The target is 3-hydroxylacyl-ACP dehydratase from Treponema, an enzyme of fatty acid synthesis, and the sequence here may cover just one domain. Its binding site combined an exposed strand, neighbouring helices and several loops.

Target sequence: MTDDALPQQMDRSMIEKLLPHKGKMFLQDRITSYDPEANIICTEFDVKEDCIFYDVAAGGIPGWASFEIMAQGISALASIKRILRHDMTPPKSGVVLSVTDFSAAQSVFKKGEVLYMTVSEDCCVGNVYKYFCRLYLDRDKTDLKIQTNISVMEVDDIRGVLENNV

Starting minibinder, 79 residues: MIEIIIKDGKPTVTKDEDNADYEVIVEPLDGGKSFAVVVRDADDKVVAAVFQYADPGDTVTIKINIDPDKNSIHILKEI

Co-folded model of the target and the binder:
Amino acid sequence: MTDDALPQQMDRSMIEKLLPHKGKMFLQDRITSYDPEANIICTEFDVKEDCIFYDVAAGGIPGWASFEIMAQGISALASIKRILRHDMTPPKSGVVLSVTDFSAAQSVFKKGEVLYMTVSEDCCVGNVYKYFCRLYLDRDKTDLKIQTNISVMEVDDIRGVLENNV
Amino acid sequence: MIEIIIKDGKPTVTKDEDNADYEVIVEPLDGGKSFAVVVRDADDKVVAAVFQYADPGDTVTIKINIDPDKNSIHILKEI
């Protein structure tokens, strides 16, 4: 991945360089566009059997599992923004993630379906970032199936947070 | 609250009474340097899944609070 020219579209092998996720937990197949000024990223994921969420009896993945797929889109956008800003600060030690207001029109996404996703930053208060996430079953983004809010708070002292959260 | 502690590649799972019926699976990935944590409900459906990097020699903690009444999942983890 070059610091001089970051492509607007990325395949799976390029995205692997942006994210720490590996193997069955790597849930990004394509980035089709991003706009760091508007804080938007569009990603795609092919539903396939080698995904950790895959349920053989259902022939697919459960709809709510899409929150992790969209959270990886958030991570990719954040990584892209750090690269473009030449941000050399150390990464934070931990995160608090909240998935709220999850709405699903489809309870299972079948093998062979392509998930088309848009993640946009809705707001930031201090170090809490709220992302509005949408998932569609079509490239033109007319068949909306999932909406949710994913809130992210990065923390410097995750040990302290974990010890105090009983 | 569901607590997962990974120490030297060995996961330990603790569940309170409210979460006793959730099944927690910790699957090693990347030669044991990272882990997928998968939570299934009493109907054997996956309700939460998270990725966690855990180097040998480190102790890593993940806390998951599932609140089905509020349609929310809260995950506290190390990066």
């Amino acid at each position: 991945m070059t610091d001089d020219a970051l492509p607007q579209q990325m395949d799976r092998s390029m995205i692997e360089k942006l994210l720490p996720h590996k193997g069955k937990m790597f849930l990004q197949d394509r980035i089709t566009s991003y706009d760091p000024e508007a804080n938007i990223i569009c990603t795609e994921f092919d539903v396939k059997e080698d995904c950790i969420f895959y349920d053989v009896a259902a022939g697919g993945i459960p709809g709510w599992a899409s929150f992790e797929i969209m959270a990886q889109g958030i991570s990719a956008l954040a990584s892209i923004k750090r690269i473009l800003r030449h941000d050399m600060t150390p990464p934070k030690s931990g995160v608090v993630l909240s998935v709220t207001d999850f709405s699903a029109a489809q309870s299972v996404f079948k093998k062979g379906e392509v998930l088309y996703m848009t993640v946009s930053e809705d707001c930031c208060v201090g170090n809490v970032y709220k992302y509005f996430c949408r998932l569609y079953l079509d490239r033109d983004k007319t068949d909306l199936k999932i909406q949710t809010n994913i809130s992210v708070m990065e923390v410097d002292d995750i040990r302290g947070v974990l010890e105090n959260n009983v | 609250m569901i607590e997962i502690i990974i120490k030297d590649g060995k996961p330990t799972v603790t569940k309170d009474e409210d979460n006793a019926d959730y099944e927690v699976i910790v699957e090693p990935l990347d030669g044991g340097k990272s882990f997928a944590v998968v939570v299934r409900d009493a109907d054997d459906k996956v309700v939460a899944a998270v990725f966690q990097y855990a180097d040998p020699g480190d102790t890593v903690t993940i806390k998951i609070n599932i609140d089905p009444d509020k349609n929310s999942i809260h995950i506290l983890k190390e990066i």

All structures and binding effects described here were computed, not measured.

At the start, the binder's last strand paired with the target's strand from Ser93 to Val99. Other binder side chains met target Met25, Ile52, Phe53 and Trp64, or lay against its helix at Ile158 and Leu162.

## Variant 1

With F51W, T59W and T61V, the modelled interaction got weaker. Binder Phe51 had rested on target Pro20, His21 and Met25, while Thr59 hydrogen-bonded to the target's Arg159 backbone and Thr61 touched its Leu162. The tryptophans may have been too bulky, but no reliable pose emerged to show this.

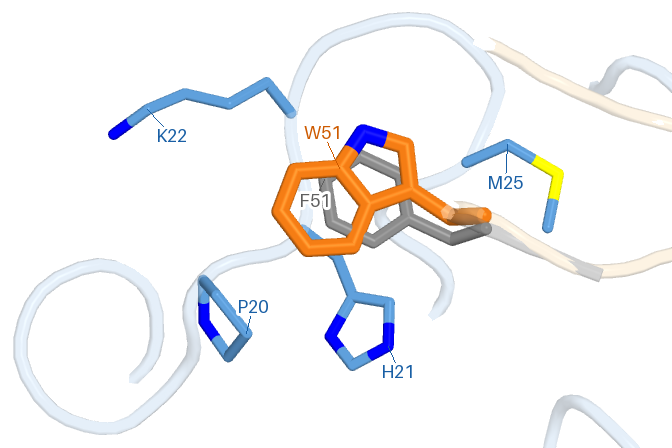
F51W overlaid on the earlier pose near target Pro20, His21 and Met25, with the old side chain gray, the new orange and target residues blue. Dashes in these pictures mark polar contacts in a single prediction; the text goes by what most predictions agree on, which may be fewer bonds.

## Variant 2

A36V, F51V, H74N and I79L made the modelled interaction stronger and were carried forward. Binder Val36 exchanged target Met25 for Phe53 and Trp64. Val51 kept target Met25 and reached Phe53 and Glu68, so a smaller hydrophobic group may have seated better there. Asn74 preserved the hydrogen bond to target Ser98, and Leu79 the backbone bond to target Ser93. Binder Asp58 gained a salt bridge with target Arg159.

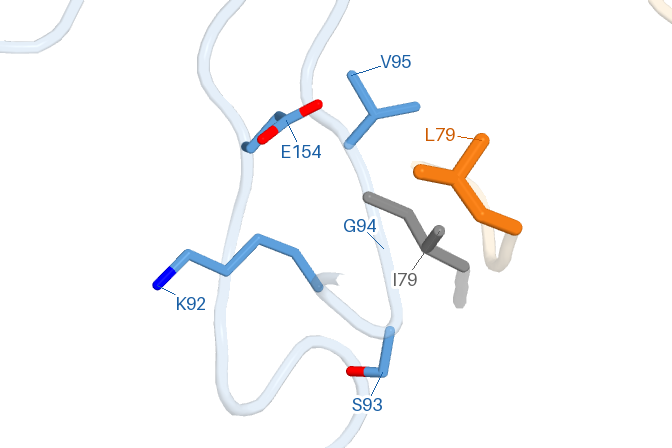
I79L beside target Ser93, Gly94 and Val95.

## Variant 3

The modelled interaction became much weaker with A49S, L76I and K77Y, and the pose was uncertain. Binder Ala49 had packed against target Trp64 and Phe67, a greasy setting that may disfavor a hydroxyl. Leu76 had touched target Val96 and Leu162, and Lys77 had paired with target Val95, so strand packing may also have suffered.

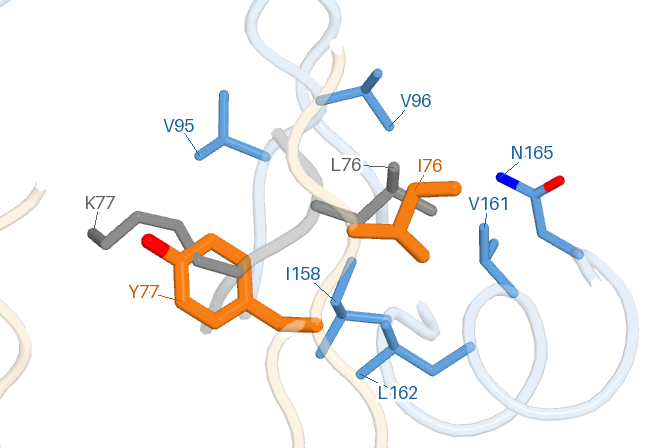
K77Y and L76I overlaid on the earlier pose near target Val95, Val96 and Leu162.

## Variant 4

V47N, N71Y and I73V weakened the modelled interaction sharply, leaving no dependable pose. Binder Val47 had only grazed target Phe67, but Asn71 had hydrogen-bonded to target Asp101 and Ile73 had paired with target Val99. That end of the strand pairing may have been disturbed.

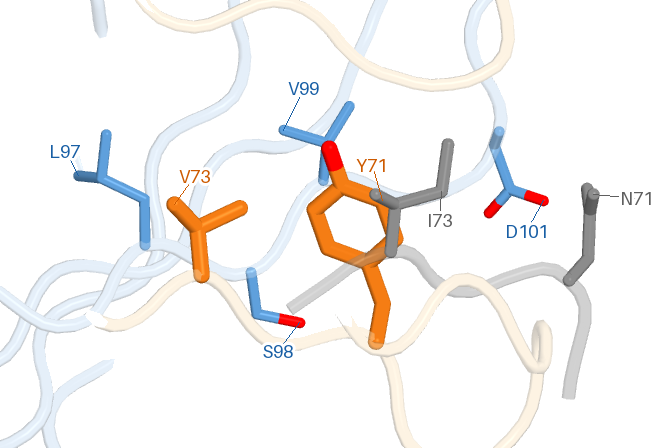
N71Y and I73V overlaid on the earlier pose near target Val99 and Asp101.

## Variant 5

L29Y, N74S and E78Y gave a weaker modelled interaction. Binder Tyr29 added target Met25 to its Ile52 contact, but the shorter Ser74 lost the hydrogen bond to target Ser98. Tyr78 packed on the target's helix and replaced the Arg159 salt bridge with a hydrogen bond, while binder Asp58 lost its bridge too. The extra packing apparently did not offset the losses.

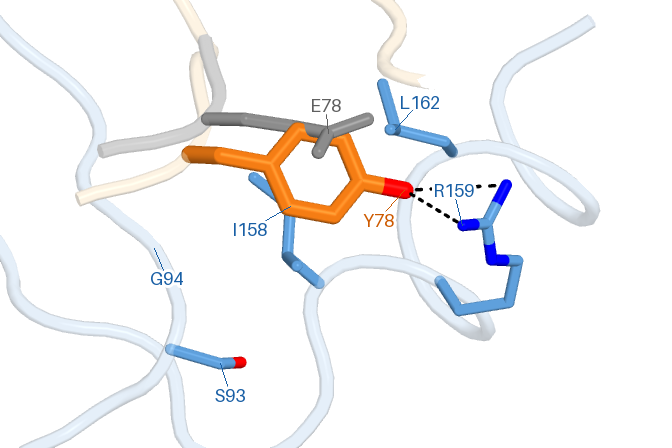
E78Y beside target Ile158, Arg159 and Leu162.

## Variant 6

After E27K, S34V and V36A, the modelled interaction grew stronger, and this became the best design so far. Binder Val34 packed against target Met25, which serine had hardly reached, plausibly a better match for that nonpolar side chain. Ala36 kept target Trp64 as binder Leu29 took over the Phe53 contact. Position 27 had no steady partner before or after, and binder Asp58 lost its salt bridge.

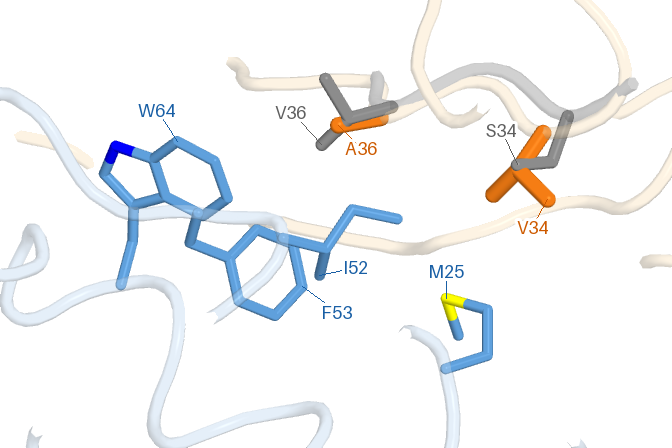
V36A and S34V near target Met25, Ile52, Phe53 and Trp64.

## Variant 7

T14S, N19E and V24A strengthened the modelled interaction and were kept. None of these positions steadily touched the target, so their contacts did not explain the gain. The effect may have been indirect: binder Val46, Ala48 and Leu76 newly packed on target Phe102, Val99 and Ile158, respectively.

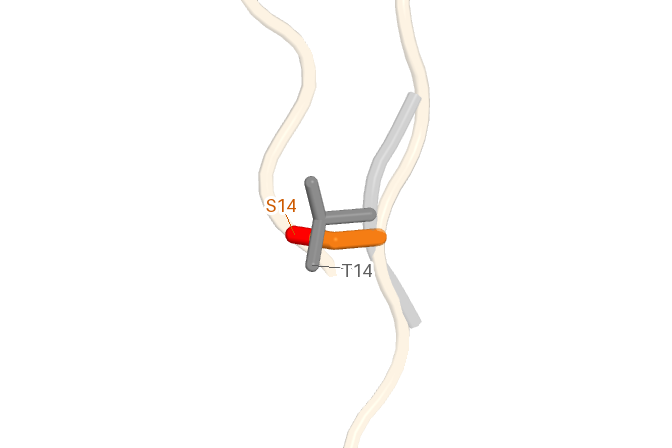
T14S, with no target residue close enough to draw.

## Variant 8

With M1H, T59W, I75L and K77A, the modelled interaction weakened. Binder positions 1 and 59 had little contact either way. Leu75 kept its backbone bond to target Leu97 and added packing, but Ala77 paired with target Val96 instead of Val95, suggesting a distorted strand pairing. Binder Thr61 also lost its packing on target Leu162, and Lys63 its hydrogen bond there.

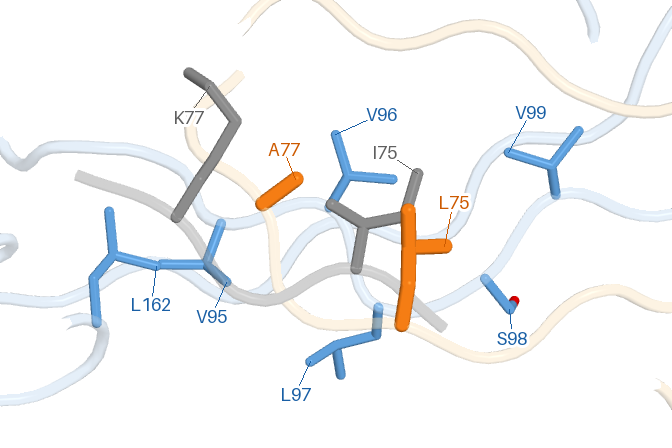
I75L and K77A along target Val95 to Val99.

## Variant 9

A49W, V51N and N65W left the modelled interaction far weaker. Binder Trp49 added target Phe53 to Trp64 and Phe67, Asn51 traded target Phe53 packing for a hydrogen bond to Glu68, and Trp65 reached target Val96. However, binder Asp30 and Val34 came off target Ile52, and Ala36 off target Trp64. A large ring at position 49 may have propped the surfaces apart.

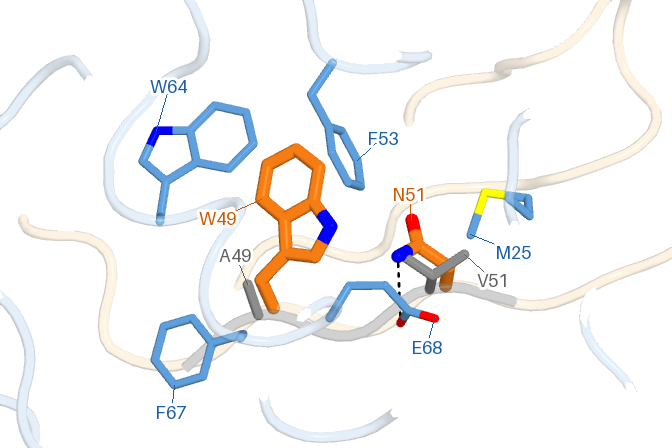
V51N and A49W near target Phe53, Trp64, Phe67 and Glu68.

## Variant 10

A weaker modelled interaction followed A36R, I75L and E78D. Binder Arg36 left target Trp64 for Ile52 and Phe53, hydrogen-bonding to the Ile52 backbone. Leu75 again packed on target Val96 and Ser98, while the shorter Asp78 lost target Arg159. The pose shifted, pulling binder Leu29 off target Phe53 and Val38 off target Trp64, perhaps to accommodate the long arginine.

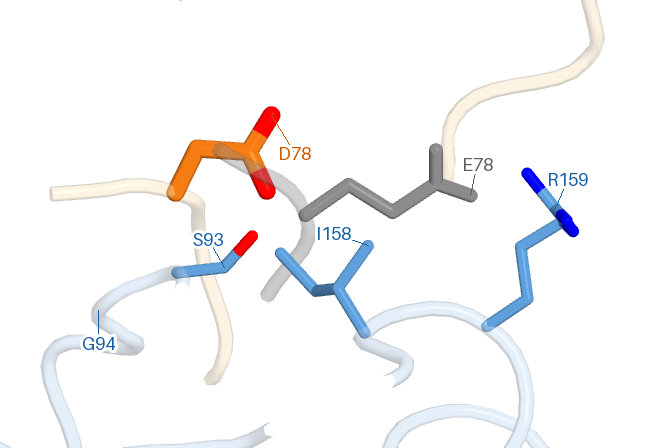
E78D near target Ile158 and Arg159.

## Variant 11

M1I, A49R and L79M made the modelled interaction much weaker, with no trustworthy pose. Binder Met1 had been peripheral, whereas Leu79 had rested on target Ser93 to Val95. Arg49 would put a long, charged group where alanine had fitted against target Trp64 and Phe67, a plausible though unisolated cause.

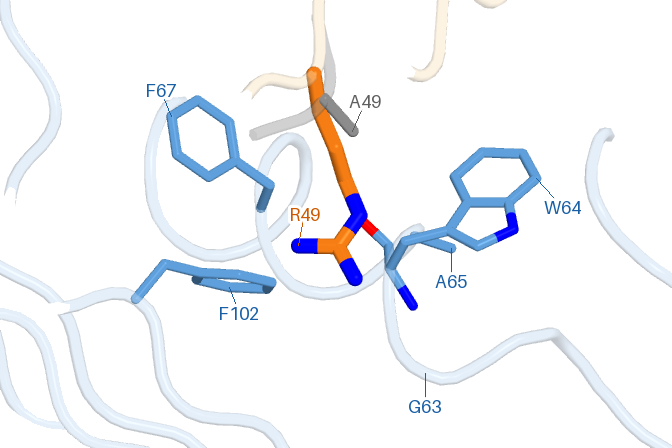
A49R overlaid on the earlier pose near target Trp64 and Phe67.

## Variant 12

The modelled interaction weakened greatly under A36W, S72T and I73W, and the binder's placement was unresolved. Binder Ala36 had touched target Trp64, Ser72 had skimmed the target's strand, and Ile73 had paired with its Val99. Either tryptophan could have crowded these closely apposed surfaces.

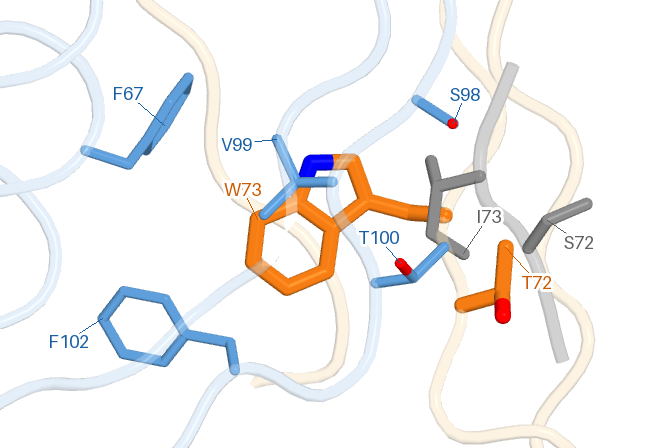
I73W and S72T near target Phe67, Val99 and Phe102.

## Variant 13

Y53E, N65T and E78Q produced a stronger modelled interaction and were carried forward. Binder Glu53 packed on target Met25 as tyrosine had, and position 65 still lacked a steady partner. Gln78 kept target Ile158 but gave up the Arg159 salt bridge. The contacts did not explain the gain, though they suggested that this bridge was dispensable.

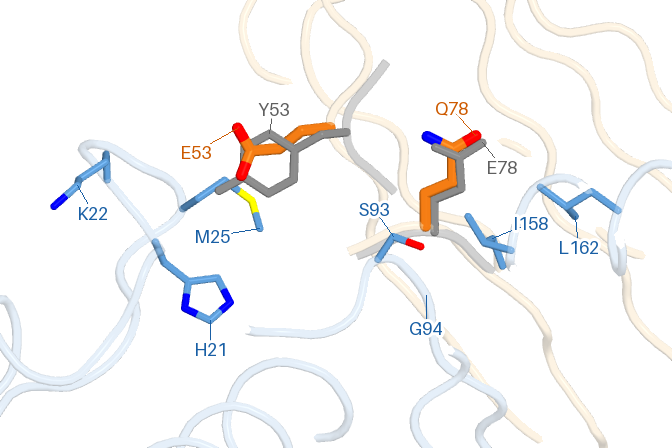
E78Q and Y53E near target Met25 and Ile158.

## Variant 14

With L29M, V34L and V46T, the modelled interaction got weaker. Binder Met29 and Leu34 kept their predecessors' partners among target Met25, Ile52 and Phe53. Thr46 held target Phe102 but lost Trp64, perhaps because a hydroxyl suited that aromatic surface less than a methyl. Binder Glu53 also left target Met25, and Leu76 left target Val161.

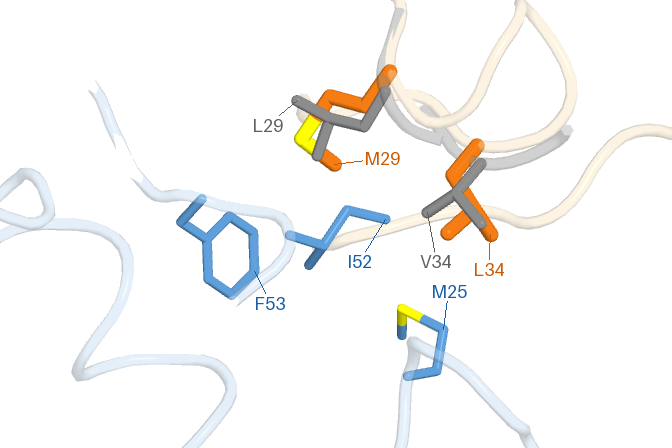
L29M and V34L beside target Met25, Ile52 and Phe53.

## Variant 15

M1G, Q78L and L79A greatly weakened the modelled interaction. Binder Gly1 made no steady contact, and Leu78 still met target Ile158. Ala79, however, lost both the backbone bond to target Ser93 and the packing through Val95. The strand's end may have come loose, and binder Thr61, Lys63 and Leu76 lost contacts with the target's helix as well.

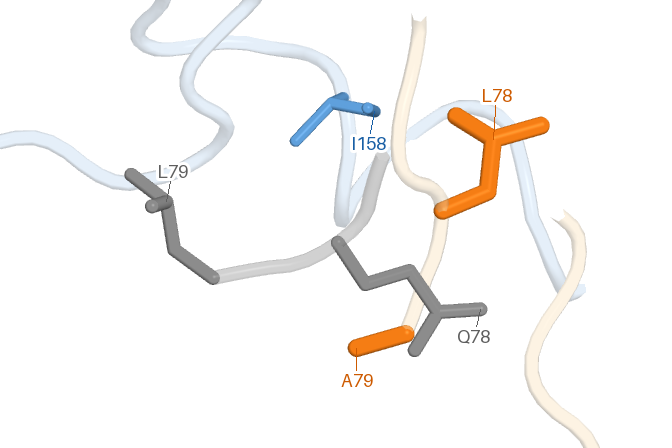
L79A and Q78L near target Ile158, with the old binder overlaid on the new pose.

## Variant 16

A49S, E53F, S72A and L79I yielded a weaker modelled interaction. Contacts hardly changed and offered no clear explanation: binder Phe53 stayed on target Met25, Ile79 stayed paired with target Ser93, and Ala72 remained marginal. Ser49 still met target Trp64 and Phe67, where its polarity may have carried a cost.

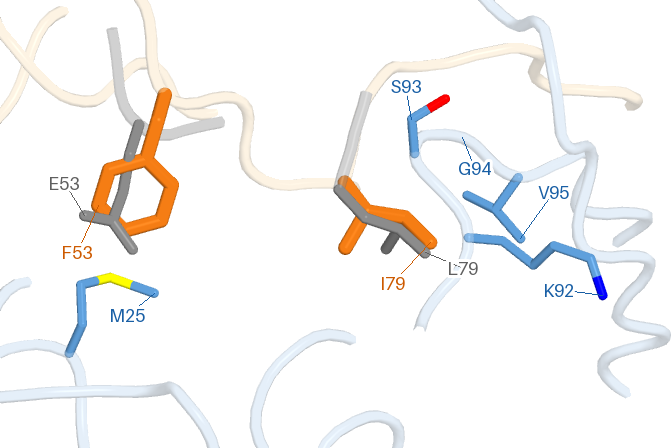
L79I and E53F near target Met25, Ser93 and Val95.

## What the predictions favor

Variant 13 was the best overall, with a confidently predicted interface and a far stronger modelled interaction than the start.

Final sequence: MIEIIIKDGKPTVSKDEDEADYEAIVKPLDGGKVFAVVVRDADDKVVAAVVQEADPGDTVTIKITIDPDKNSINILKQL

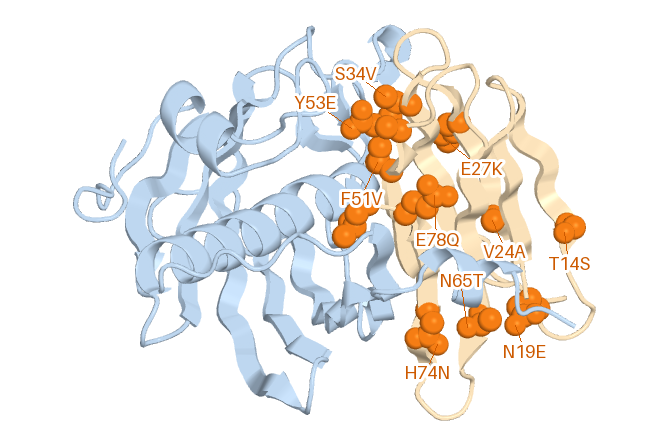
The whole final complex, with the target pale blue, the binder pale orange and side chains that differ from the start as orange spheres.

Because edits came in groups, individual preferences remain inferences. The predictions favored an intact strand pairing, with binder Ile73, Ile75, Lys77 and Leu79 bonded through their backbones to target Val99, Leu97, Val95 and Ser93. Alongside it, binder Asn74 offered a hydrogen bond to target Ser98, while Leu76, Gln78, Thr61 and Lys63 covered the target's helix around Ile158 and Leu162.

Against target Met25, Ile52, Phe53, Trp64 and Phe67, they favored compact nonpolar binder side chains: leucine at 29, valine at 34, 46 and 51, and alanine at 36 and 49. They disfavored variants that replaced Ala49 or Ile73, put tryptophan or arginine at 36, or cut Leu79 down to alanine. Extra contacts from a bulky residue were best avoided when they came at the expense of this close fit.